Designing a helical minibinder against a putative cysteine synthase

This site on the putative cysteine synthase from Sinorhizobium fredii posed a problem of mixed chemistry. Hydrophobic side chains lay beside a glutamine on a helical surface, with acidic residues on another helix and proline and glycine in the adjoining loops. A binder had to cover the nonpolar parts while compensating any polar groups it took away from water.

Target sequence: MLHTTVTQLIGQTPVMSIDVPGRNATLVLKIEKNNPGGSMKDRMARSMVIAALQDGRLPPGGTIVESSSGNTGTGLALAALEFGLRFIAVVDHHAAPDKIRMMRALGAEIRYVEGDFREDEVAVVERQRLAAQLGAQLPGALFMNQSDNPANPEGYTGLVDELVAQLPDGIDAFVGCVGTGGSMTGISQRLKRNNPAVRTIAVEPAGSIVFGKPGHPYYQSGTGTPAGDEVGKVLDYGCIDEGVQVTDTQAFETARYIARRKGLLVGGSTGGAIYKALEFIGAGKLTGTVVTTVADGGEKYLGTIFDEEWMAKRRLLDPAIAAQLDGWLFGKARAA

Starting binder, 116 residues: SPEELFRQAYKYLLMGRFEEALKRLEEVVKENPDHPRALYQIALVHFWQGNTEKSIETFERAIEVDPSNVLYWAWLAFLLYRTGRPEEARKVLEEGLQRFPESERLKELLERLKKE

Co-folded model of the target and the binder:
Amino acid sequence: MLHTTVTQLIGQTPVMSIDVPGRNATLVLKIEKNNPGGSMKDRMARSMVIAALQDGRLPPGGTIVESSSGNTGTGLALAALEFGLRFIAVVDHHAAPDKIRMMRALGAEIRYVEGDFREDEVAVVERQRLAAQLGAQLPGALFMNQSDNPANPEGYTGLVDELVAQLPDGIDAFVGCVGTGGSMTGISQRLKRNNPAVRTIAVEPAGSIVFGKPGHPYYQSGTGTPAGDEVGKVLDYGCIDEGVQVTDTQAFETARYIARRKGLLVGGSTGGAIYKALEFIGAGKLTGTVVTTVADGGEKYLGTIFDEEWMAKRRLLDPAIAAQLDGWLFGKARAA
Amino acid sequence: SPEELFRQAYKYLLMGRFEEALKRLEEVVKENPDHPRALYQIALVHFWQGNTEKSIETFERAIEVDPSNVLYWAWLAFLLYRTGRPEEARKVLEEGLQRFPESERLKELLERLKKE
């Protein structure tokens, strides 16, 4: 199809399967890194902007504001360009320079929070406060507020419709990462409306507080809720059958494993979701068609996850993980 | 029903399925040619698809149907300016400000045109 705008390239992403024949399961990867902004967040960014334009909260030529230096910021910068809006990304000094450069290349205005910050949780609160303030005070501005915006989860209903069309034999389980809860909620609610029996498993980093575990630092980006932050109000716990934690080592070693064995560069949160999906399959807890998303690409993590020195310095390397994955994928089952 | 078609169109818009949304919106307008909310959404969809002249025509129609909605005036002026028609944009803003003299949005757009 010949498209005329970049936001028309969002969605219609391919699927890729990894058969686990000894476990009567197929792991299906929805390749959301193929979105033009490089992540699944393009869907929710477009949805949030469309909703605000439709109901008049955003005027023509208006300004969107958000606290993000990651995938949401990139998605909103894309949407702002296409819909004729300004975008102010509120960031702090911990933001990765390449992510800032990407947003600037897409025309985003960057606003840094200032202050005497000793810990990241203080900067998170100040970023959100400034974003809300700018949205309220600047003429024609609106804070998107992804954590409390119903258009966030609504942006993912099309992803499920694509999956249903791509997998006509059905979907038995979805294993997804949980950050704000937008994708986990939007995907799980839609899947369960189509089939109430589908299993939905939410994966958070060890140290994330989404499912009531004690908070501690973690390296996985774009997922989880760290200590000192609030769980996203968009998260619907009622559509989640089980919440589980994945360590940074498990997530990152799995991302490295998938790169070497399948030639697919996935991000850290994807590594975590794949690890847990395969663990559940290996334990016999999931069978049939098990779906997860490749939320973003490993290309963004070449200086971290895929850098041996970076991993070693943080004590994140563990060759036992590859052996676990081999056991789950290939096991001792014979070909029939 | 026209209201069900409108709701279906909105769901498609949030998914970015603009052609499917447009089909439902056009059915609404076929049954009620003076449905201002549907005309508004059709105009936006044309803009989002890069069909800017059709978007402008549809916003002009929306103003004919409901001249009391300041947002239609703001969109029309904005689109005229973006397509290199600043004198037409200025005329729309000035006419709009006669109807809505306290509109901060129309005032803001007019100030942008003066600076550019």

All the structures and changes in binding described here were predicted by a computational model, not observed in experiments. Each variant was built on the current lead, meaning the best design up to that point, beginning with the starting binder.

1. The first variant changed tyrosine 10 to tryptophan in binder helix 1 and glutamine 41 to asparagine in helix 3. Both original residues rested against target Gln54. The pair scored below the starting design. Trp10 still lay against that glutamine and Asn41 formed a hydrogen bond to it, while binder Leu71 reached target Gly56 and binder Phe47 lost target Phe83. The new hydrogen bond was evidently not enough, although neither change could be blamed separately. Both were dropped.

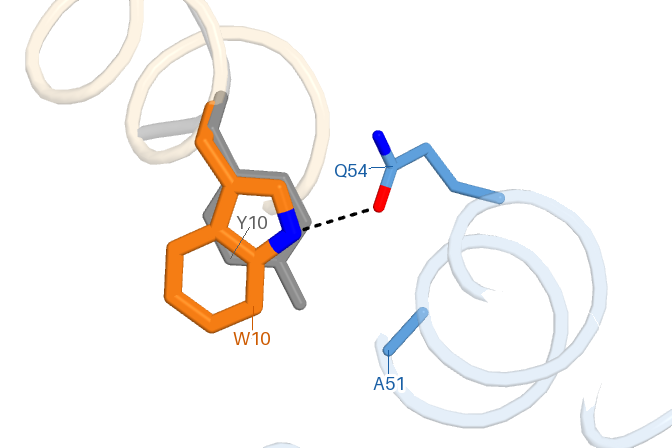
Tyrosine 10 to tryptophan, with the old side chain in gray, the new one in orange, and target Ala51 and Gln54 in blue. Dashes in these pictures mark polar contacts in a single prediction; the discussion ignores those that don't recur across predictions.

2. Glutamine 41 to asparagine was next paired with phenylalanine 78 to tyrosine. Gln41 had touched target Gln54, and Phe78, in helix 5, had covered target loop residues Pro60, Gly61 and Gly84. Predicted binding was about the same, so the starting design remained the current lead. Asn41 both touched and hydrogen-bonded to target Gln54, but Tyr78 kept only target Pro60. Binder Phe18 replaced Phe47 against target Phe83, and a backbone hydrogen bond between binder Gln49 and target Thr4 disappeared. The gains and losses may have cancelled.

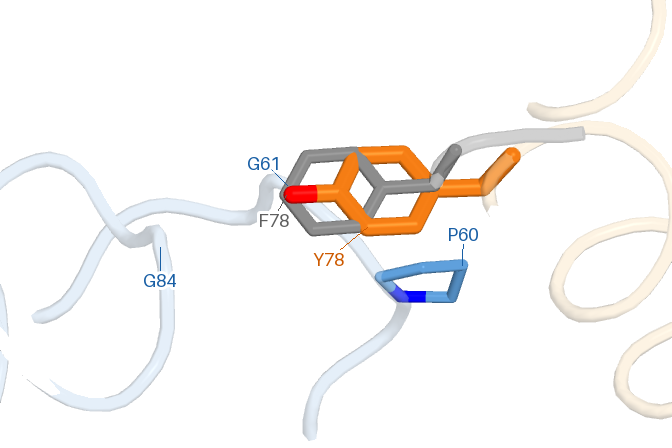
Phenylalanine 78 to tyrosine, shown with target Pro60, Gly61 and Gly84.

3. This variant combined glutamine 41 to asparagine, opposite target Gln54, with leucine 71 to valine in helix 5. Leu71 had only grazed target Gly56, Pro59 and Pro60. The result scored slightly below the current lead and was not kept. Asn41 again made its hydrogen bond, while Val71 retained just a faint contact with target Gly56. Binder Phe47, Gln49 and Phe78 lost their contacts with target Phe83, Thr4 and Gly84, respectively, suggesting a somewhat looser fit.

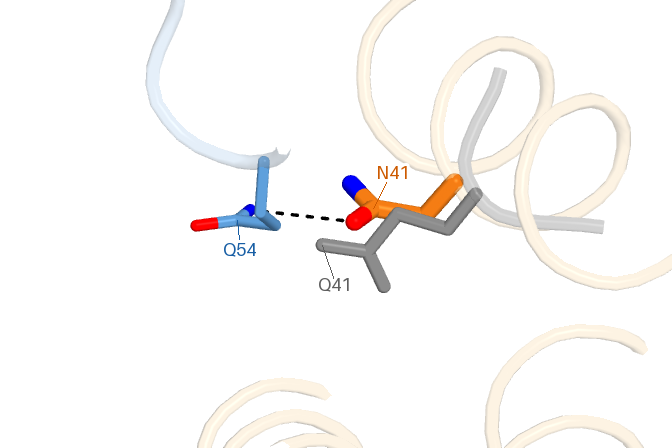
Glutamine 41 to asparagine, next to target Gln54.

4. Alanine 74 to glycine accompanied glutamine 41 to asparagine. The methyl group of Ala74, in helix 5, had sat against target Pro60, and Gln41 against target Gln54. The variant scored about level with the current lead, which stayed in place. Gly74 hardly reached the proline, and Asn41 hydrogen-bonded to the glutamine. Either the methyl group contributed little, or the other change offset its loss.

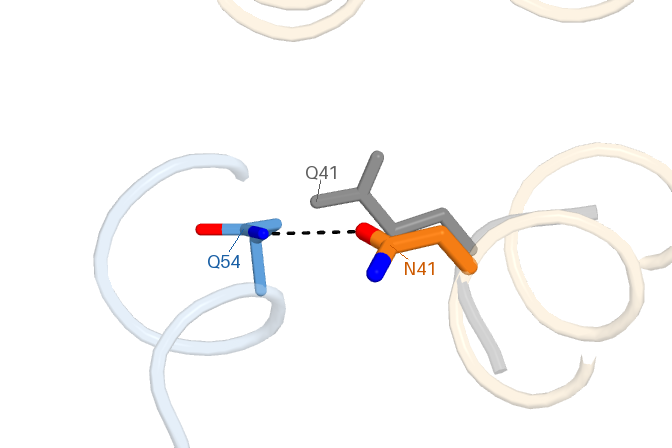
Target Gln54 beside the binder's change of glutamine 41 to asparagine.

5. Glutamine 41 to aspartate was tried alone, replacing the neutral amide that rested on target Gln54 with a shorter, charged side chain. This variant was predicted to bind better and became the current lead. Asp41 formed a hydrogen bond to target Gln54, and binder Glu108 came against target Pro139. Since asparagine had also made that bond, its presence alone did not explain the gain. A carboxylate is a stronger acceptor than an amide, which may have suited the glutamine in this setting.

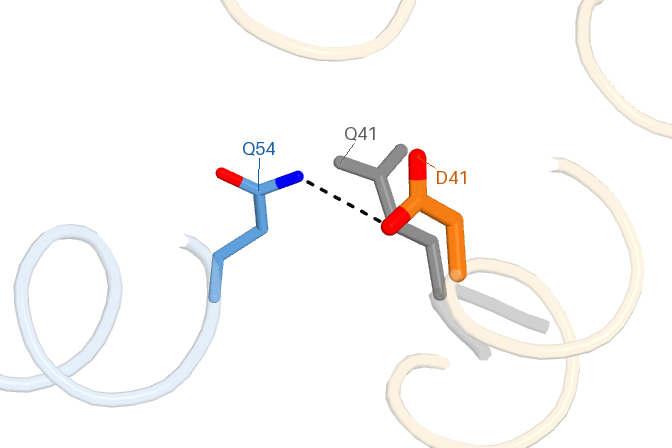
Glutamine 41 to aspartate, shown with target Gln54.

6. The next changes were aspartate 41 to asparagine and arginine 112 to glutamine. Asp41 had bonded to target Gln54, while Arg112, in helix 7, had hydrogen-bonded to the backbone of target Gly61 despite the like charge of target Arg86 nearby. Predicted binding worsened, and neither change was retained. Asn41 kept its hydrogen bond, but Gln112 found no lasting partner. Binder Arg105 also lost a bond to the backbone of target Gly56, and binder Glu108 left target Pro139. Arginine's reach may have helped hold helix 7 against these loops, though its effect was not isolated.

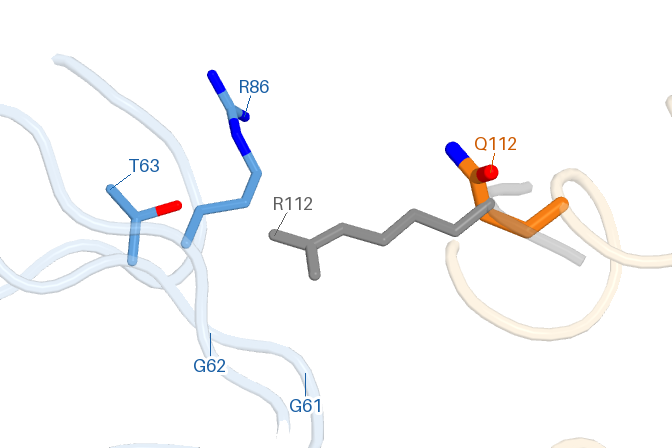
Arginine 112 to glutamine, with target Gly61, Gly62, Thr63 and Arg86.

7. Aspartate 41 to asparagine, at the hydrogen bond to target Gln54, was combined with arginine 82 to glutamine. Arg82, in helix 5, had brushed target Glu82 and Gly84. The variant scored below the current lead and was set aside. Gln82 made no consistent contact, and Asn41 now scarcely met target Gln54. Among other shifts, the salt bridge from binder Arg17 to target Asp161 broke and binder Leu14 moved off target Glu154, so the cost may have been spread across the interface.

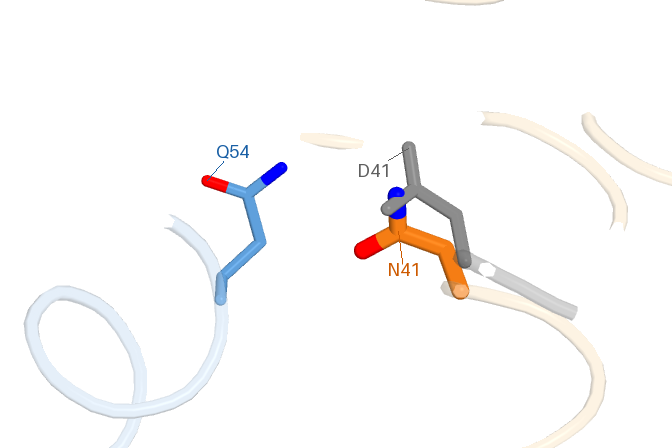
Aspartate 41 to asparagine, opposite target Gln54.

8. Arginine 7 to lysine, in helix 1, came with aspartate 41 to asparagine. Arg7 had no regular partner on the target, whereas Asp41 bonded to target Gln54. This pair was predicted to bind worse, leaving the current lead unchanged. Lys7 likewise stayed clear of the target and Asn41 kept the hydrogen bond, but binder Gln49 lost its backbone bond with target Thr4. Because the lysine preserved charge at a position outside the interface, losing the carboxylate seemed the likelier cause, though this was unproven.

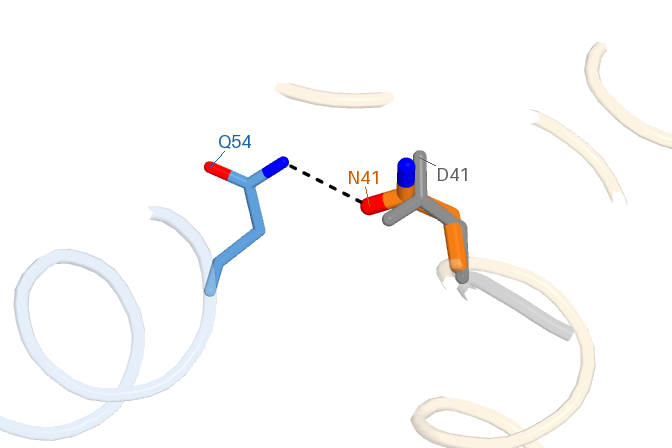
The binder's change of aspartate 41 to asparagine, drawn with target Gln54.

9. Glutamate 108 to leucine was a single change in helix 7, where the glutamate had lain against target Pro139. It scored above the current lead and was carried forward with Asp41. Leu108 made only light contact with target Pro139 and Gly140, while binder Leu71 settled against target Gly56. Closer packing at the changed position therefore did not explain the result. One possibility was that leucine avoided the cost of partly desolvating a charge beside a proline and glycine that offered no countercharge.

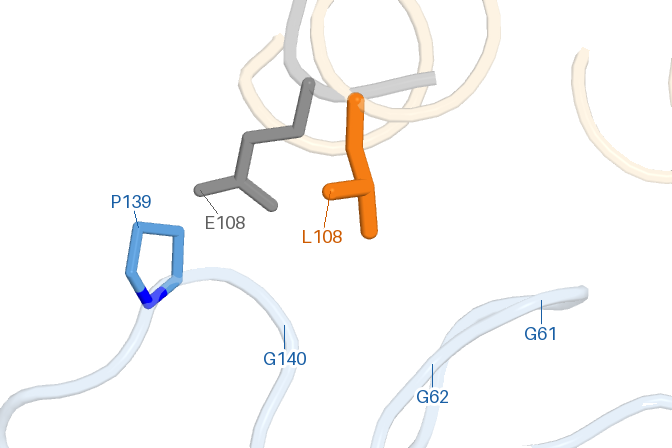
Glutamate 108 to leucine, with target Gly61, Gly62, Pro139 and Gly140.

10. Three changes came together: phenylalanine 6 to leucine, aspartate 41 to asparagine and leucine 108 to glutamate. Phe6, in helix 1, had no persistent target contact, Asp41 bonded to target Gln54, and Leu108 skimmed target Pro139 and Gly140. The combination was predicted to bind worse and was discarded. Leu6 remained out of contact, Asn41 held the hydrogen bond, and Glu108 pressed against the proline again. The decline was consistent with removing two previously favorable residues, although an effect of Leu6 on the binder's fold could not be excluded.

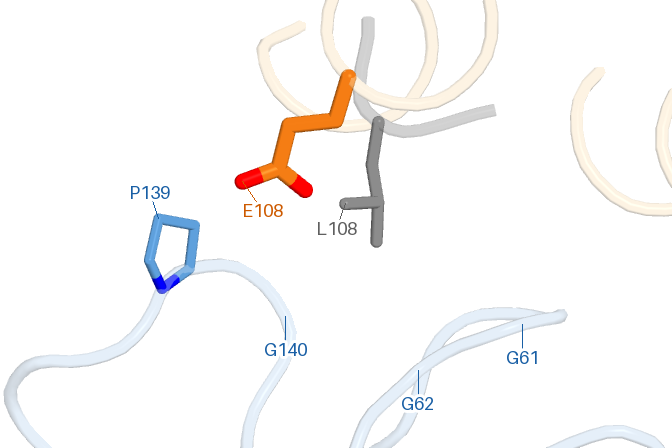
Leucine 108 to glutamate, near target Gly61, Gly62, Pro139 and Gly140.

11. Aspartate 41 to asparagine and leucine 108 to glutamate were then joined by alanine 74 to valine. On the target, Asp41 had bonded to Gln54, Leu108 had grazed Pro139 and Gly140, and Ala74 had touched Pro60. This variant scored slightly below the current lead and was not adopted. Each replacement kept much the same contacts. Binder Arg105 gained a bond to the backbone of target Arg57, while binder Leu14, Phe47 and Gln49 lost contacts with target Ser47, Phe83 and Thr4, respectively. The new bond may have softened those losses, but valine's own contribution was unclear.

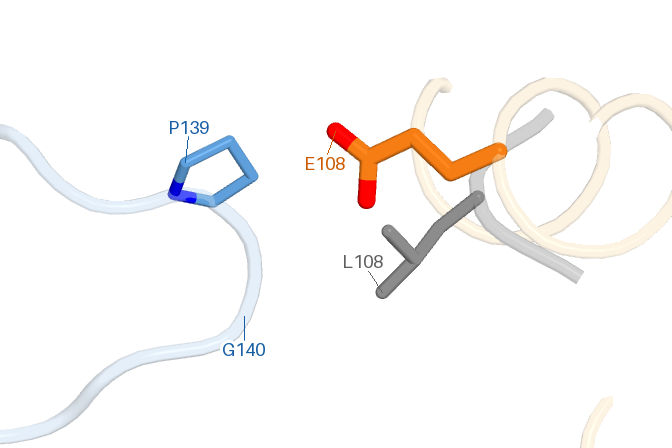
Leucine 108 to glutamate beside target Pro139 and Gly140, with the old binder superimposed on the new pose.

12. This variant changed methionine 15 to arginine, tryptophan 48 to phenylalanine and phenylalanine 78 to tryptophan. Met15, in helix 1, had made a backbone hydrogen bond with target Arg46 and touched target Thr157 and Gly158. Trp48, in helix 3, had covered target Ile50, Leu53 and Phe83, and Phe78 had covered target Pro60, Gly61 and Gly84. Predicted binding was slightly better, and all three changes entered the current lead. Both new aromatic residues kept their predecessors' partners. Arg15 did too, adding a hydrogen bond to target Thr157 and a salt bridge to target Asp161, but also approaching positively charged target Arg190. New polar bonds partly offset by repulsion would fit the small gain, though no single change could be credited.

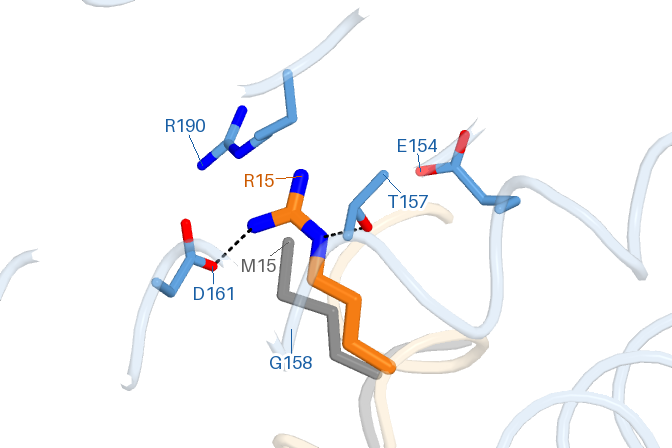
Methionine 15 to arginine, among target Glu154, Thr157, Gly158, Asp161 and Arg190.

13. Aspartate 41 to asparagine was paired with histidine 46 to tyrosine, both in helix 3. Asp41 had bonded to target Gln54, and His46 had no stable contact with the target. The variant scored about even with the current lead and did not replace it. Asn41 preserved the hydrogen bond, and Tyr46 stayed off the target. Binder Arg112 gained a bond to the backbone of target Pro139 while nearing target Arg86. Aspartate's advantage was perhaps smaller in this background, or was balanced by the other differences.

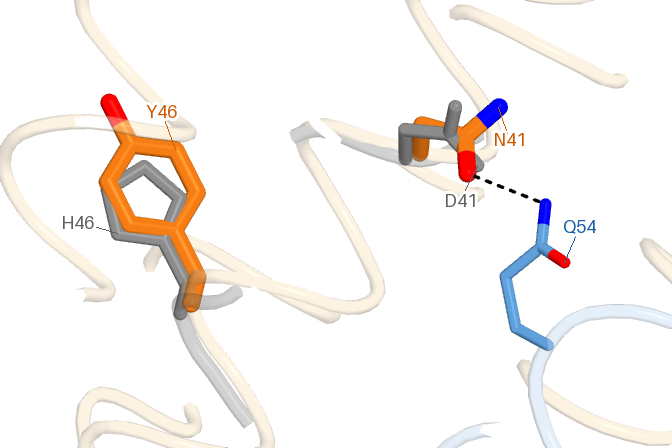
Aspartate 41 to asparagine and histidine 46 to tyrosine, shown with target Gln54.

14. Alanine 74 to leucine enlarged the helix 5 side chain that sat against target Pro60. Predicted binding hardly moved, so alanine was retained. Leu74 met the same proline. Elsewhere, binder Tyr40 came against target Gln54, and binder Arg82 and Arg105 bonded to the backbones of target Glu82 and Arg57, respectively, while binder Leu108 lost its packing with target Pro139. The position appeared to accommodate extra bulk without profiting from it.

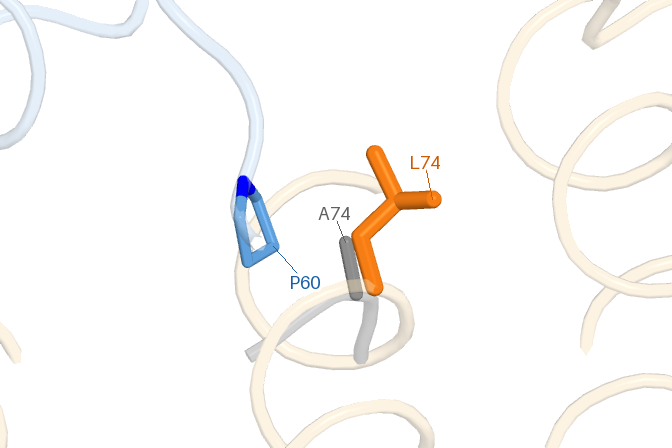
Alanine 74 to leucine, next to target Pro60.

15. Leucine 13 to methionine, in helix 1, was tried with aspartate 41 to asparagine. Leu13 had lightly touched target Ile50 and Gln54, and Asp41 had bonded to the latter. The variant scored much like the current lead, and neither change was kept. Met13 remained just as marginal, and Asn41 maintained the hydrogen bond. Binder Tyr10 gained contact with target Ala51, and binder Arg82 bonded to the backbone of target Glu82. These additions may have covered any cost of removing the carboxylate.

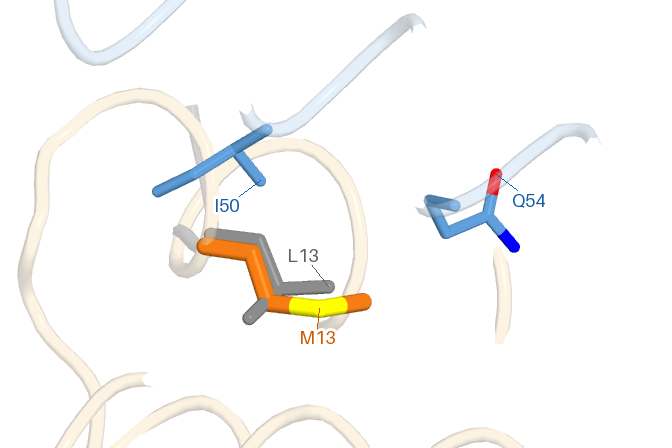
Leucine 13 to methionine, with target Ile50 and Gln54.

The best design overall was variant 12, which was predicted to bind far better than the start and had a confidently modelled interface. It carried methionine 15 to arginine, glutamine 41 to aspartate, tryptophan 48 to phenylalanine, phenylalanine 78 to tryptophan and glutamate 108 to leucine.

Final binder: SPEELFRQAYKYLLRGRFEEALKRLEEVVKENPDHPRALYDIALVHFFQGNTEKSIETFERAIEVDPSNVLYWAWLAWLLYRTGRPEEARKVLEEGLQRFPESERLKLLLERLKKE

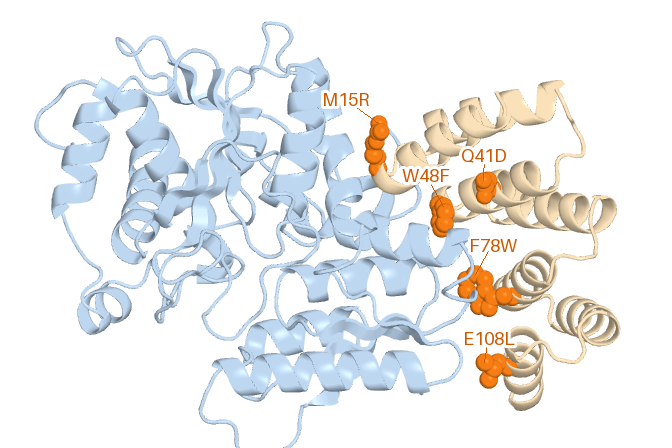
The whole final complex, with the target in pale blue, the binder in pale orange, and side chains that differ from the start as orange spheres.

Taken together, the predictions favored a broad hydrophobic contact supported by well-placed polar groups. Binder Leu14, Phe18, Phe47, Phe48 and Trp75 covered the target patch formed by Ile50, Leu53 and Phe83, and large aromatic rings at binder positions 75 and 78 covered target Pro60. Around target Gln54, binder Tyr10 and Leu44 supplied packing, Tyr40 bonded to the backbone, and Asp41 provided a short, charged hydrogen-bond acceptor. Near the target's acidic residues Glu154 and Asp161, the best design placed positive side chains, Lys11 and Arg15. At the target's loops, it used binder Arg105 and Arg112 to reach the backbone and nonpolar Leu108 beside target Pro139.

The clearest preferences were for aspartate at binder position 41 and leucine at 108, since each improved predicted binding on its own. The predictions argued against glutamate at 108 and gave no reason to choose asparagine at 41, which at best appeared in variants that tied the current lead. Tryptophan at 10, valine at 71 and glutamine at 82 or 112 also looked worth avoiding, although each was tested only alongside another change. Extra bulk at 74 brought no predicted benefit, so a small side chain was enough there.